Scientist: The target is the Asp23/Gls24 family envelope stress response protein from Corynebacterium: MSTPRPSGLPNLPSYESAQALAEKILGIDGVAELRGGRFGEVALLYPRHKVIGLRLDDAQGHQTLEVNVAAYYGYSLTDLAQSIVAAVTDSGLCDAASIDVVVSDVVKLTQL

The starting binder is a nanobody, numbered sequentially along its chain: EVQLVESGGGLVQPGGSLRLSCAASGRISGINAMAWYRQAPGKGRELVAGIIGRDKLVYADSVKGRFTISRDNAKNTLYLQMNSLRPEDTAVYYCVAHQVPVVVTEDRPPSVINYWGQGTLVTVSS

Modelled complex:
């Protein structure tokens, strides 16, 4: 739920918008999967549902959207992060300054 | 779900060639990697070749220069061209698709879903 509002902070998006964003991120070359952290703490929570790999993080006047992914080996992580930021900003959920991309794992096909 | 159907296996002389095909159908959204694995009698499955995303290719060292993986996106079909075949290439060859679900309704991290075809036998023998 990104807007040209003064805050720049993300609001909790609808379940449908979050799901669409997650699908878009998973379609980016080099993204292997969305990751929910060790205890499932990286998620957007809805009644009866959650969207893994996206989290609203709130630290003393700063609220950001965390996007947590595993990447396939052999991709530029900087380029991958930029593609993820573009996907989130294109979705209208928040501006680029409010997005935190975490690549928490790098995986190879041999690990399938 | 995703259905993978392999074809093209058979009996071939050493030094010969075969082309394997794998047609993917069903709910193929979310597939971000496809690969060929093989399993020789009495051994575990091993990666032969894979495509990650649009065009990142991976090959096992034992097949580099002899095998070529490719994909026809319009037909949702993965190919393996196998040249200069050797007796040690004898195996059941499996097509594998890596699909990641977007949403889980339970309190668990997303898991990798690997769909496997039923396999096609390649025998390289005199």
């Amino acid at each position: 739920m990104s807007t040209p509002r003064p805050s720049g902070l993300p609001n909790l998006p609808s379940y449908e918008s979050a799901q669409a964003l997650a699908e878009k991120i998973l379609g980016i070359d080099g993204v292997a999967e969305l990751r929910g952290g060790r205890f499932g703490e990286v998620a957007l929570l809805y009644p009866r549902h959650k969207v893994i790999g996206l989290r609203l993080d709130d630290a003393q006047g700063h609220q950001t959207l965390e996007v947590n992914v595993a990447a396939y080996y052999g991709y530029s992580l900087t380029d991958l992060a930029q593609s993820i930021v573009a996907a989130v900003t294109d979705s209208g959920l928040c501006d680029a300054a409010s997005i935190d991309v975490v690549v928490s794992d790098v995986v190879k096909l041999t690990q399938l | 779900e995703v259905q993978l159907v392999e074809s093209g296996g058979g009996l071939v002389q050493p030094g010969g060639s075969l082309r394997l095909s794998c047609a993917a159908s069903g709910r193929i959204s979310g597939i971000n990697a496809m690969a060929w694995y093989r399993q020789a009698p009495g051994k575990g499955r091993e990666l032969v070749a894979g495509i990650i995303g649009r065009d990142k290719l991976v090959y096992a060292d034992s097949v580099k220069g002899r095998f070529t993986i490719s994909r026809d996106n319009a037909k949702n079909t993965l190919y393996l061209q196998m040249n200069s075949l050797r007796p040690e290439d004898t195996a059941v060859y499996y097509c594998v698709a890596h699909q990641v679900p977007v949403v889980v309704t339970e309190d668990r991290p997303p898991s990798v879903i690997n769909y496997w075809g039923q396999g096609t036998l390649v025998t390289v023998s005199s």

Colleague: Every structure and effect on binding described here is computed, not measured.

Scientist: Does mutating the binder with I51V and D107S give the target a stronger partner?

Colleague: No, a weaker one is predicted, so the starting design remains the incumbent, the best so far and the basis for the next mutant. In CDR2, I51 grazes target L109, while the shorter valine makes no lasting contact. In CDR3, neither residue at 107 engages the target. These contacts explain little, and either mutation could be responsible.

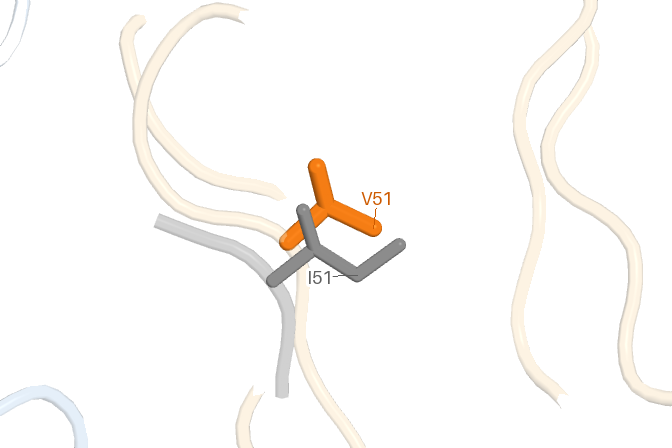
I51V is shown with the old side chain gray and the new one orange; target residues, blue in close-ups, are too distant to appear here. The close-ups each come from a single predicted structure, whose polar contacts are dashed; only those that persist from model to model count as bonds in the text.

Scientist: What would you expect P101L to do to binding?

Colleague: Probably strengthen it, and this mutant becomes the incumbent. The contacts don't explain why: the CDR3 proline only brushes target L26, the leucine finds no steady partner, and binder H98 loses its hydrogen bond to target Y72. Removing proline's backbone constraint here may let the loop settle more favorably.

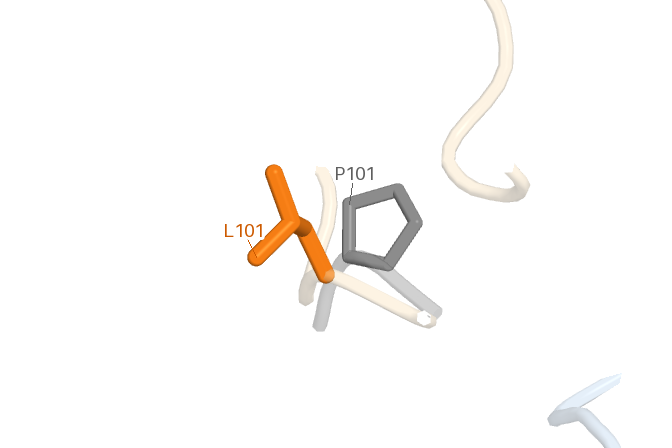
P101L is shown with no target residue near enough to draw.

Scientist: In which direction do H98D and T105E together push binding?

Colleague: Sharply downward in the prediction. In the incumbent's CDR3, H98 rests against target L112 and T105 skims target R48 and H49. The mutant cannot be placed reliably on the target, so its contacts are unknown. Aspartate might be repelled by nearby target E33, but this pair doesn't separate the effects of the two added negative charges.

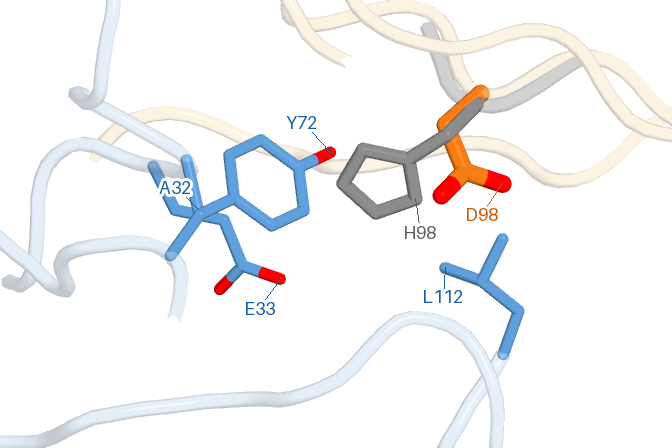
H98D is laid onto the earlier design's pose beside target A32, E33, Y72 and L112.

Scientist: What's H98N alone likely to do to binding?

Colleague: Likely diminish it greatly. Histidine lies against target L112, whereas the asparagine mutant has no dependable binding pose. Asparagine is neutral, so this position can suffer without any negative charge. My inference is that a short side chain cannot fill histidine's place.

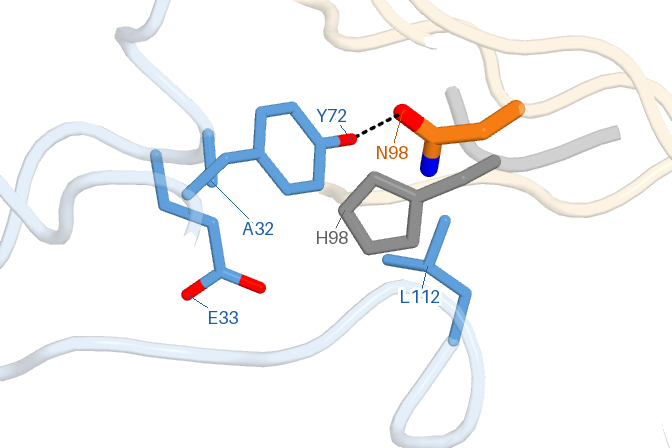
H98N is shown with target A32, E33, Y72 and L112.

Scientist: Is G53A likely to be harmful to binding?

Colleague: Yes, it is predicted to be very harmful to this incumbent. G53, in CDR2, makes only glancing contact with target D29, and with alanine no convincing complex emerges. The added methyl group or reduced backbone freedom may be hard for this particular design to accommodate, but there are no contacts to confirm that.

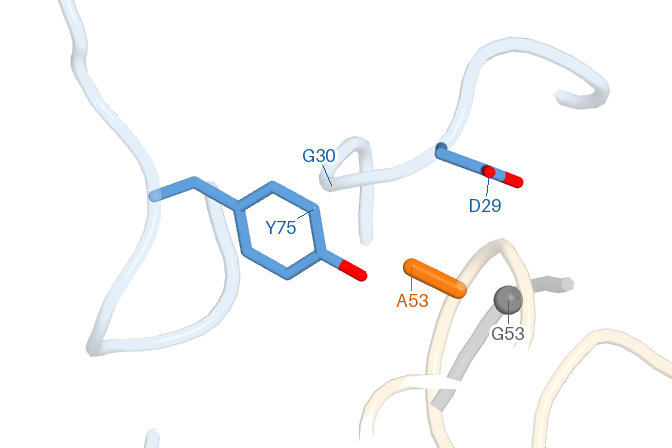
G53A is laid onto the earlier design's pose near target D29, G30 and Y75.

Scientist: Do G50L and H98Y make a stronger partner than the incumbent?

Colleague: No, a far weaker one, as modelled. G50 in CDR2 just reaches target L109, and binder H98 sits against target L112. The mutant's position on the target is uncertain. Both mutations add bulk near the target's C-terminal tail, so crowding is plausible, though neither can be blamed individually.

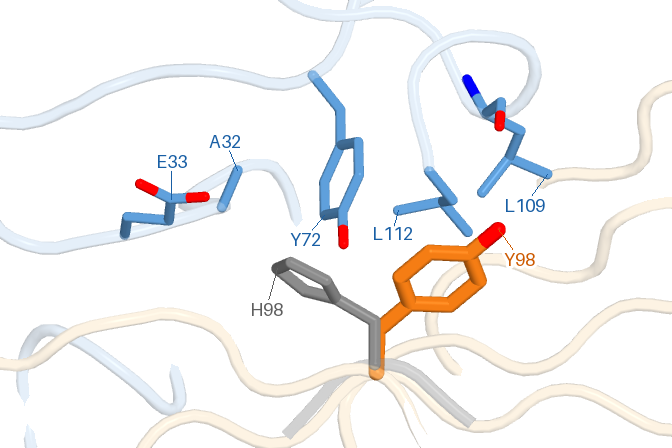
H98Y is laid onto the earlier design's pose among target A32, E33, Y72, L109 and L112.

Scientist: What effect, if any, would you expect from V100P?

Colleague: I'd expect much stronger binding, and V100P joins P101L in the incumbent. Proline meets target L26 and E33 just as valine does, so the differences lie further along CDR3. Binder L101 now leans on target I52, binder V102 forms a backbone-to-backbone hydrogen bond with that same residue, and binder D107 gains a salt bridge to target R48. Binder V102 and V112 give up packing against target A22 and E33, respectively. Proline's ring restricts the backbone, and here it may favor a loop shape that pairs with the target's strand.

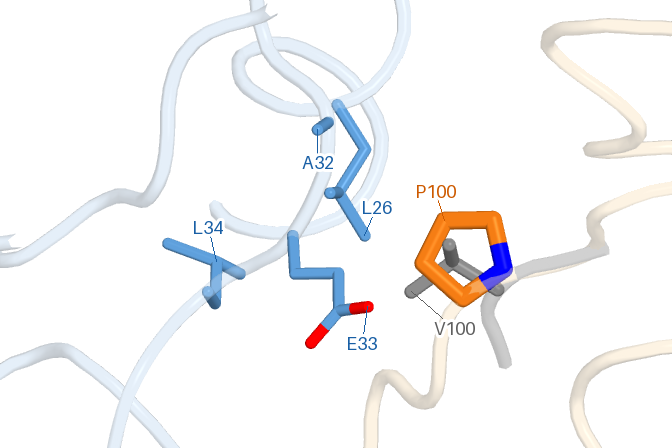
V100P is shown with target L26, A32, E33 and L34.

Scientist: Which way do A35F and K56L push binding?

Colleague: Steeply downward, by the computation. In CDR1, A35 hardly reaches target L109, while phenylalanine presses on both L109 and L112. In CDR2, K56 lies along target G74 and Y75, while leucine keeps only Y75. Binder H98 trades its hydrogen bond to the target's A32 backbone for bonding and packing with Y72, and framework L47 loses target T110. The large ring may displace the target's tail, though the lysine's removal could matter too.

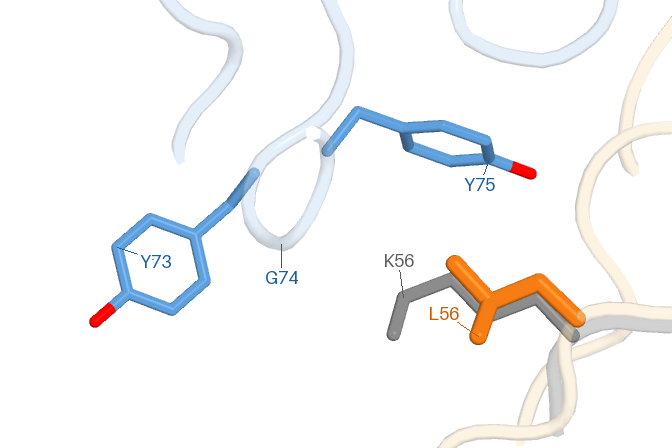
K56L is shown beside target Y73, G74 and Y75.

Scientist: What's P100L likely to do?

Colleague: It is predicted to diminish binding severely. Proline fits against target L26 and E33, but leucine leaves the binder without a trustworthy pose. Since leucine is amply hydrophobic, this suggests that proline's compact shape or backbone constraint is what counts.

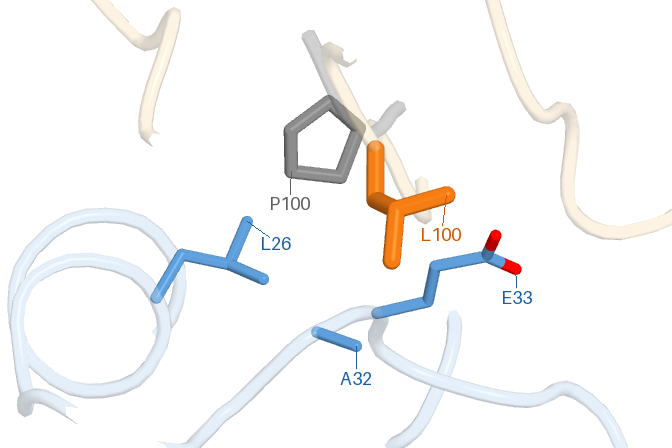
P100L is laid onto the earlier design's pose next to target L26, A32 and E33.

Scientist: Is A35L likely to hurt binding?

Colleague: Yes, a loss is expected. Leucine turns alanine's faint contact with target L109 into real packing, and nothing else in the contacts accounts for the decline. Both mutants that enlarge binder position 35 fare worse, so I infer that a small residue leaves the target's tail room to sit comfortably.

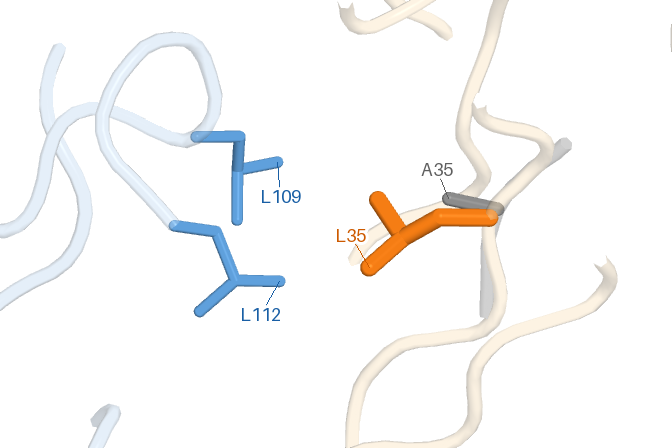
A35L is shown with target L109 and L112.

Scientist: Would P100F with L101R give the target a stronger partner?

Colleague: No, a much weaker one is predicted. Phenylalanine keeps target L26 and E33 and adds L34, but arginine loses leucine's packing against target I52. Binder V102's backbone bond to that isoleucine also goes, as does the packing of binder H98 and T105 against target E33 and H49. Gains elsewhere, including binder N114 against target L112, don't compensate. Either mutation may disturb how CDR3 lies along the target's strand.

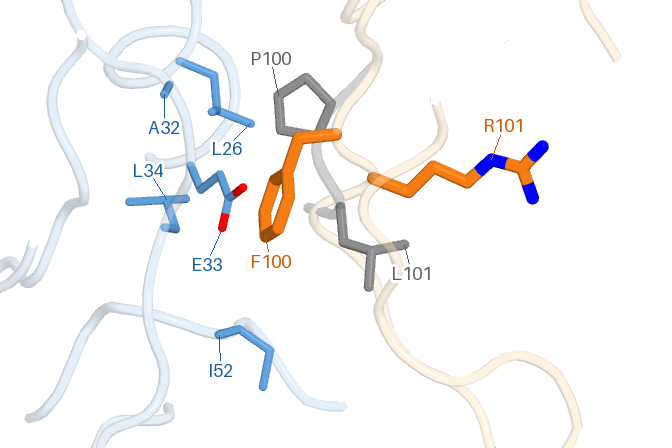
P100F and L101R are shown with target L26, A32, E33, L34 and I52.

Scientist: What would you expect V102P and P110Y to do to binding strength?

Colleague: Probably increase it, according to the prediction, and both CDR3 mutations enter the incumbent. P102 retains valine's contacts with target E23 and L26 and its backbone bond to target I52, while adding A22 on the target's helix. Neither residue at binder position 110 holds a steady contact. Binder P100 gains target A32 and binder V112 regains target E33. Meanwhile, binder L101 leaves target I52, and target R48 loses its backbone bond with binder E106 and its salt bridge with binder D107. A snugger fit against the helix is plausible, but neither mutation can take sole credit.

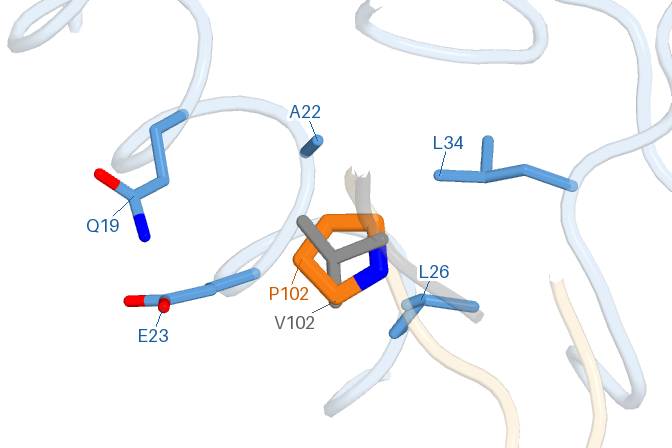
V102P is shown with target Q19, A22, E23, L26 and L34.

Scientist: In which direction does G53A push binding in this incumbent?

Colleague: Nowhere; predicted binding stays about level, and glycine is kept. Alanine makes fuller contact with target D29 than glycine does. Binder R54 loses its backbone hydrogen bond to D29, but binder D55 no longer holds its negative charge close to that aspartate, so the changes may cancel. The same mutation is very costly in the earlier design, which suggests that tolerance here depends on the rest of the binder.

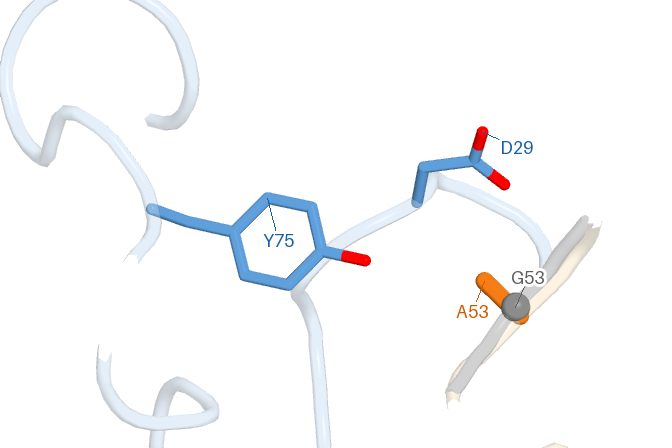
G53A is shown with target D29 and Y75.

Scientist: What's P100W likely to do to binding?

Colleague: A large drop is expected. Tryptophan keeps proline's contacts with target L26 and E33, loses A32, and both touches L34 and hydrogen-bonds to its backbone. Elsewhere, binder Y37 and H98 lose their bonds to the backbones of target L112 and A32, and binder V112 comes off target E33. As with leucine and phenylalanine, extra bulk seems a poor substitute for proline's shape.

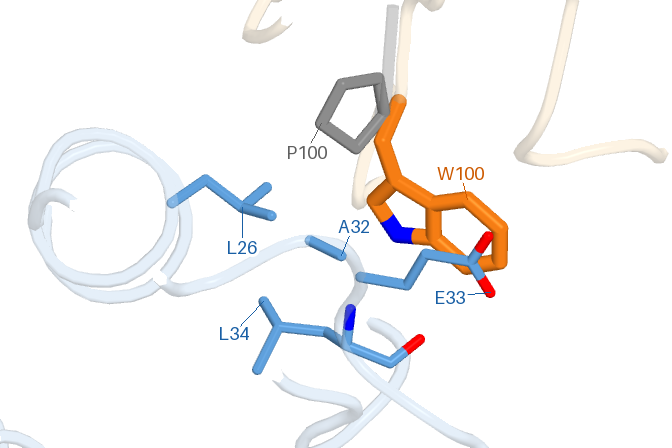
P100W is shown with target L26, A32, E33 and L34.

Scientist: Is V112G likely to be harmful?

Colleague: No, it is modelled as roughly neutral, and the incumbent stands. Removing this CDR3 side chain leaves only a trace of its contact with target E33, but neighboring binder S111 gains a hydrogen bond to E33. Binder H98 loses its hold on target A32 and L112, and binder P100 also loses A32. The new bond may compensate, although the contacts don't fully explain the tolerance.

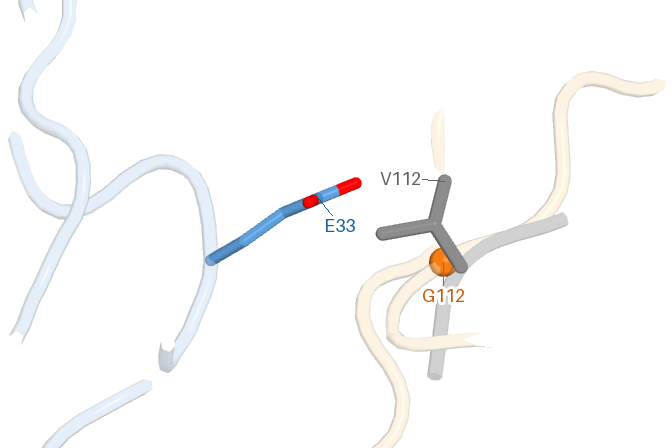
V112G is shown beside target E33.

Scientist: Does K56H make a stronger partner than the incumbent?

Colleague: No, an equivalent one in the prediction, so lysine stays. Histidine covers the same target residues, G74 and Y75, and framework Y37 adds packing against target T110. Covering this target loop may matter more than carrying a full positive charge.

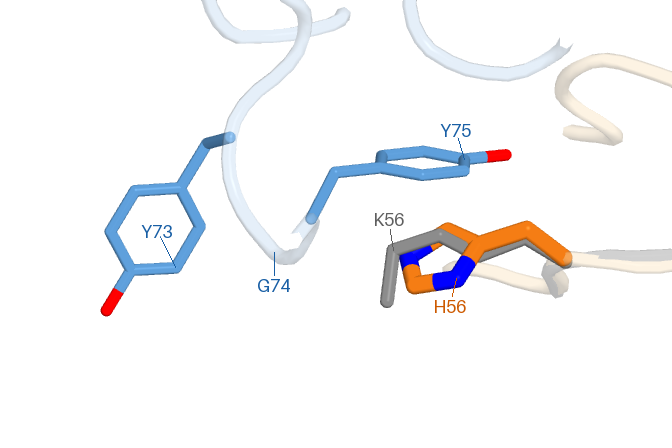
K56H is shown with target Y73, G74 and Y75.

Scientist: What do you expect S111T to do to binding, if anything?

Colleague: Probably nothing, going by the prediction, and it isn't carried forward. This CDR3 serine lightly brushes target L34 and I52. Threonine, with its extra methyl group, settles against target I52, while binder H98 loses its hydrogen bond to target E33. The gain and loss may offset each other.

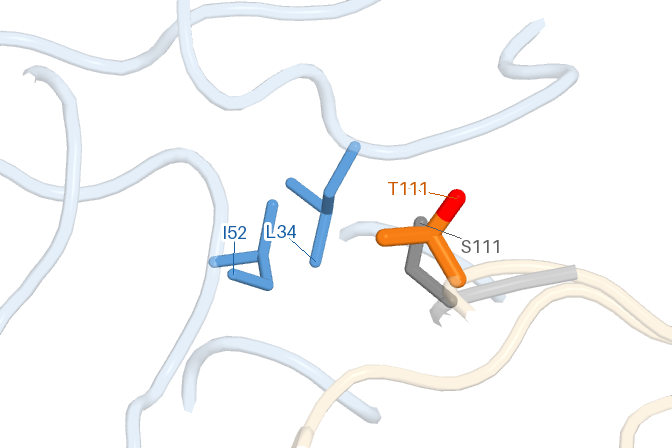
S111T is shown with target L34 and I52.

Scientist: Which way does H98R push binding?

Colleague: Neither way; computed binding stays about the same, and histidine remains. Arginine preserves the bond to the target's A32 backbone and replaces histidine's hydrogen bond and packing at target E33 with a salt bridge. It gives up target L112 but bonds to and rests against target Y72. Binder W116 picks up target L112, while binder V58 loses target L109. Arginine's reach and hydrogen-bond donors may let it stand in for histidine, though the comparison with asparagine involves a different incumbent.

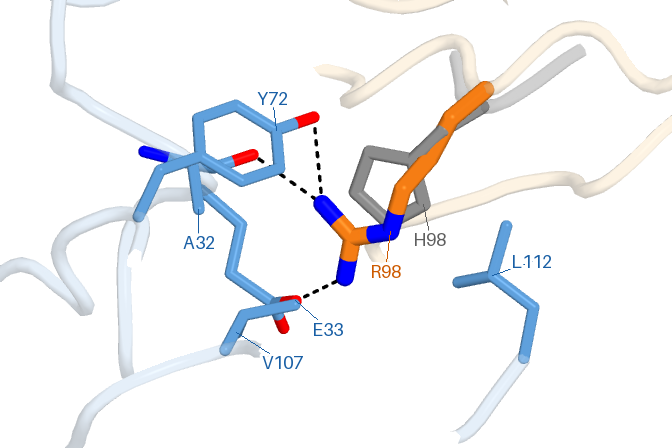
H98R is shown with target A32, E33, Y72, V107 and L112.

Scientist: Which design is best overall?

Colleague: The one carrying V100P, P101L, V102P and P110Y. It has a confidently modelled interface and is predicted to bind far better than the start: EVQLVESGGGLVQPGGSLRLSCAASGRISGINAMAWYRQAPGKGRELVAGIIGRDKLVYADSVKGRFTISRDNAKNTLYLQMNSLRPEDTAVYYCVAHQPLPVVTEDRPYSVINYWGQGTLVTVSS

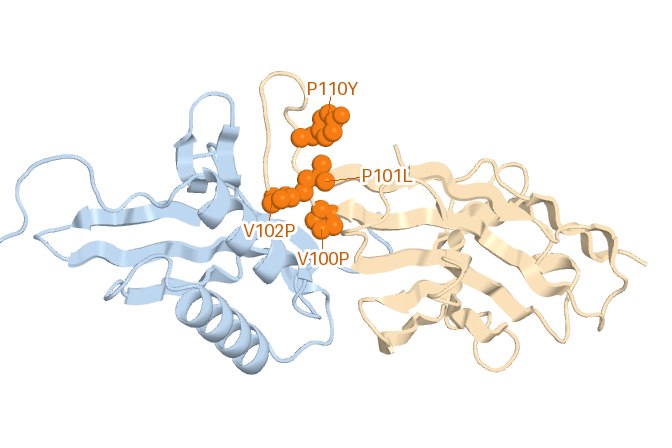
The whole final complex is shown with the target pale blue, the binder pale orange and the side chains that differ from the start as orange spheres.

Scientist: So what does this target want from a binder?

Colleague: The predictions favor compact, nonpolar CDR3 residues against the target's helix and neighboring strands. Proline at 100 is the clearest preference, meeting target L26, A32 and E33, whereas leucine does better than proline at 101. Binder P102, introduced together with Y110, covers target A22, E23 and L26, and binder V103 meets target Y15, Q19 and H49. The backbones of binder 102 and 104 pair with target I52 and K50. Binder position 98 suits histidine or arginine, which can bond to target A32 and E33.

The favored design also surrounds target Y72, Y75 and the tail with hydrophobic surfaces from binder A33, L47, I52 and V58, backed by hydrogen bonds from binder N32 and Y37, though no mutant probes those positions. Either lysine or histidine at binder 56 covers target G74 and Y75.

The predictions argue against large side chains at binder positions 35 and 100 and against asparagine at 98. Aspartate or tyrosine at 98 and leucine at 50 are suspect too, though they appear only in double mutants. Glycine is the safer choice at 53. Overall, loop shape and backbone pairing appear to matter more here than added bulk.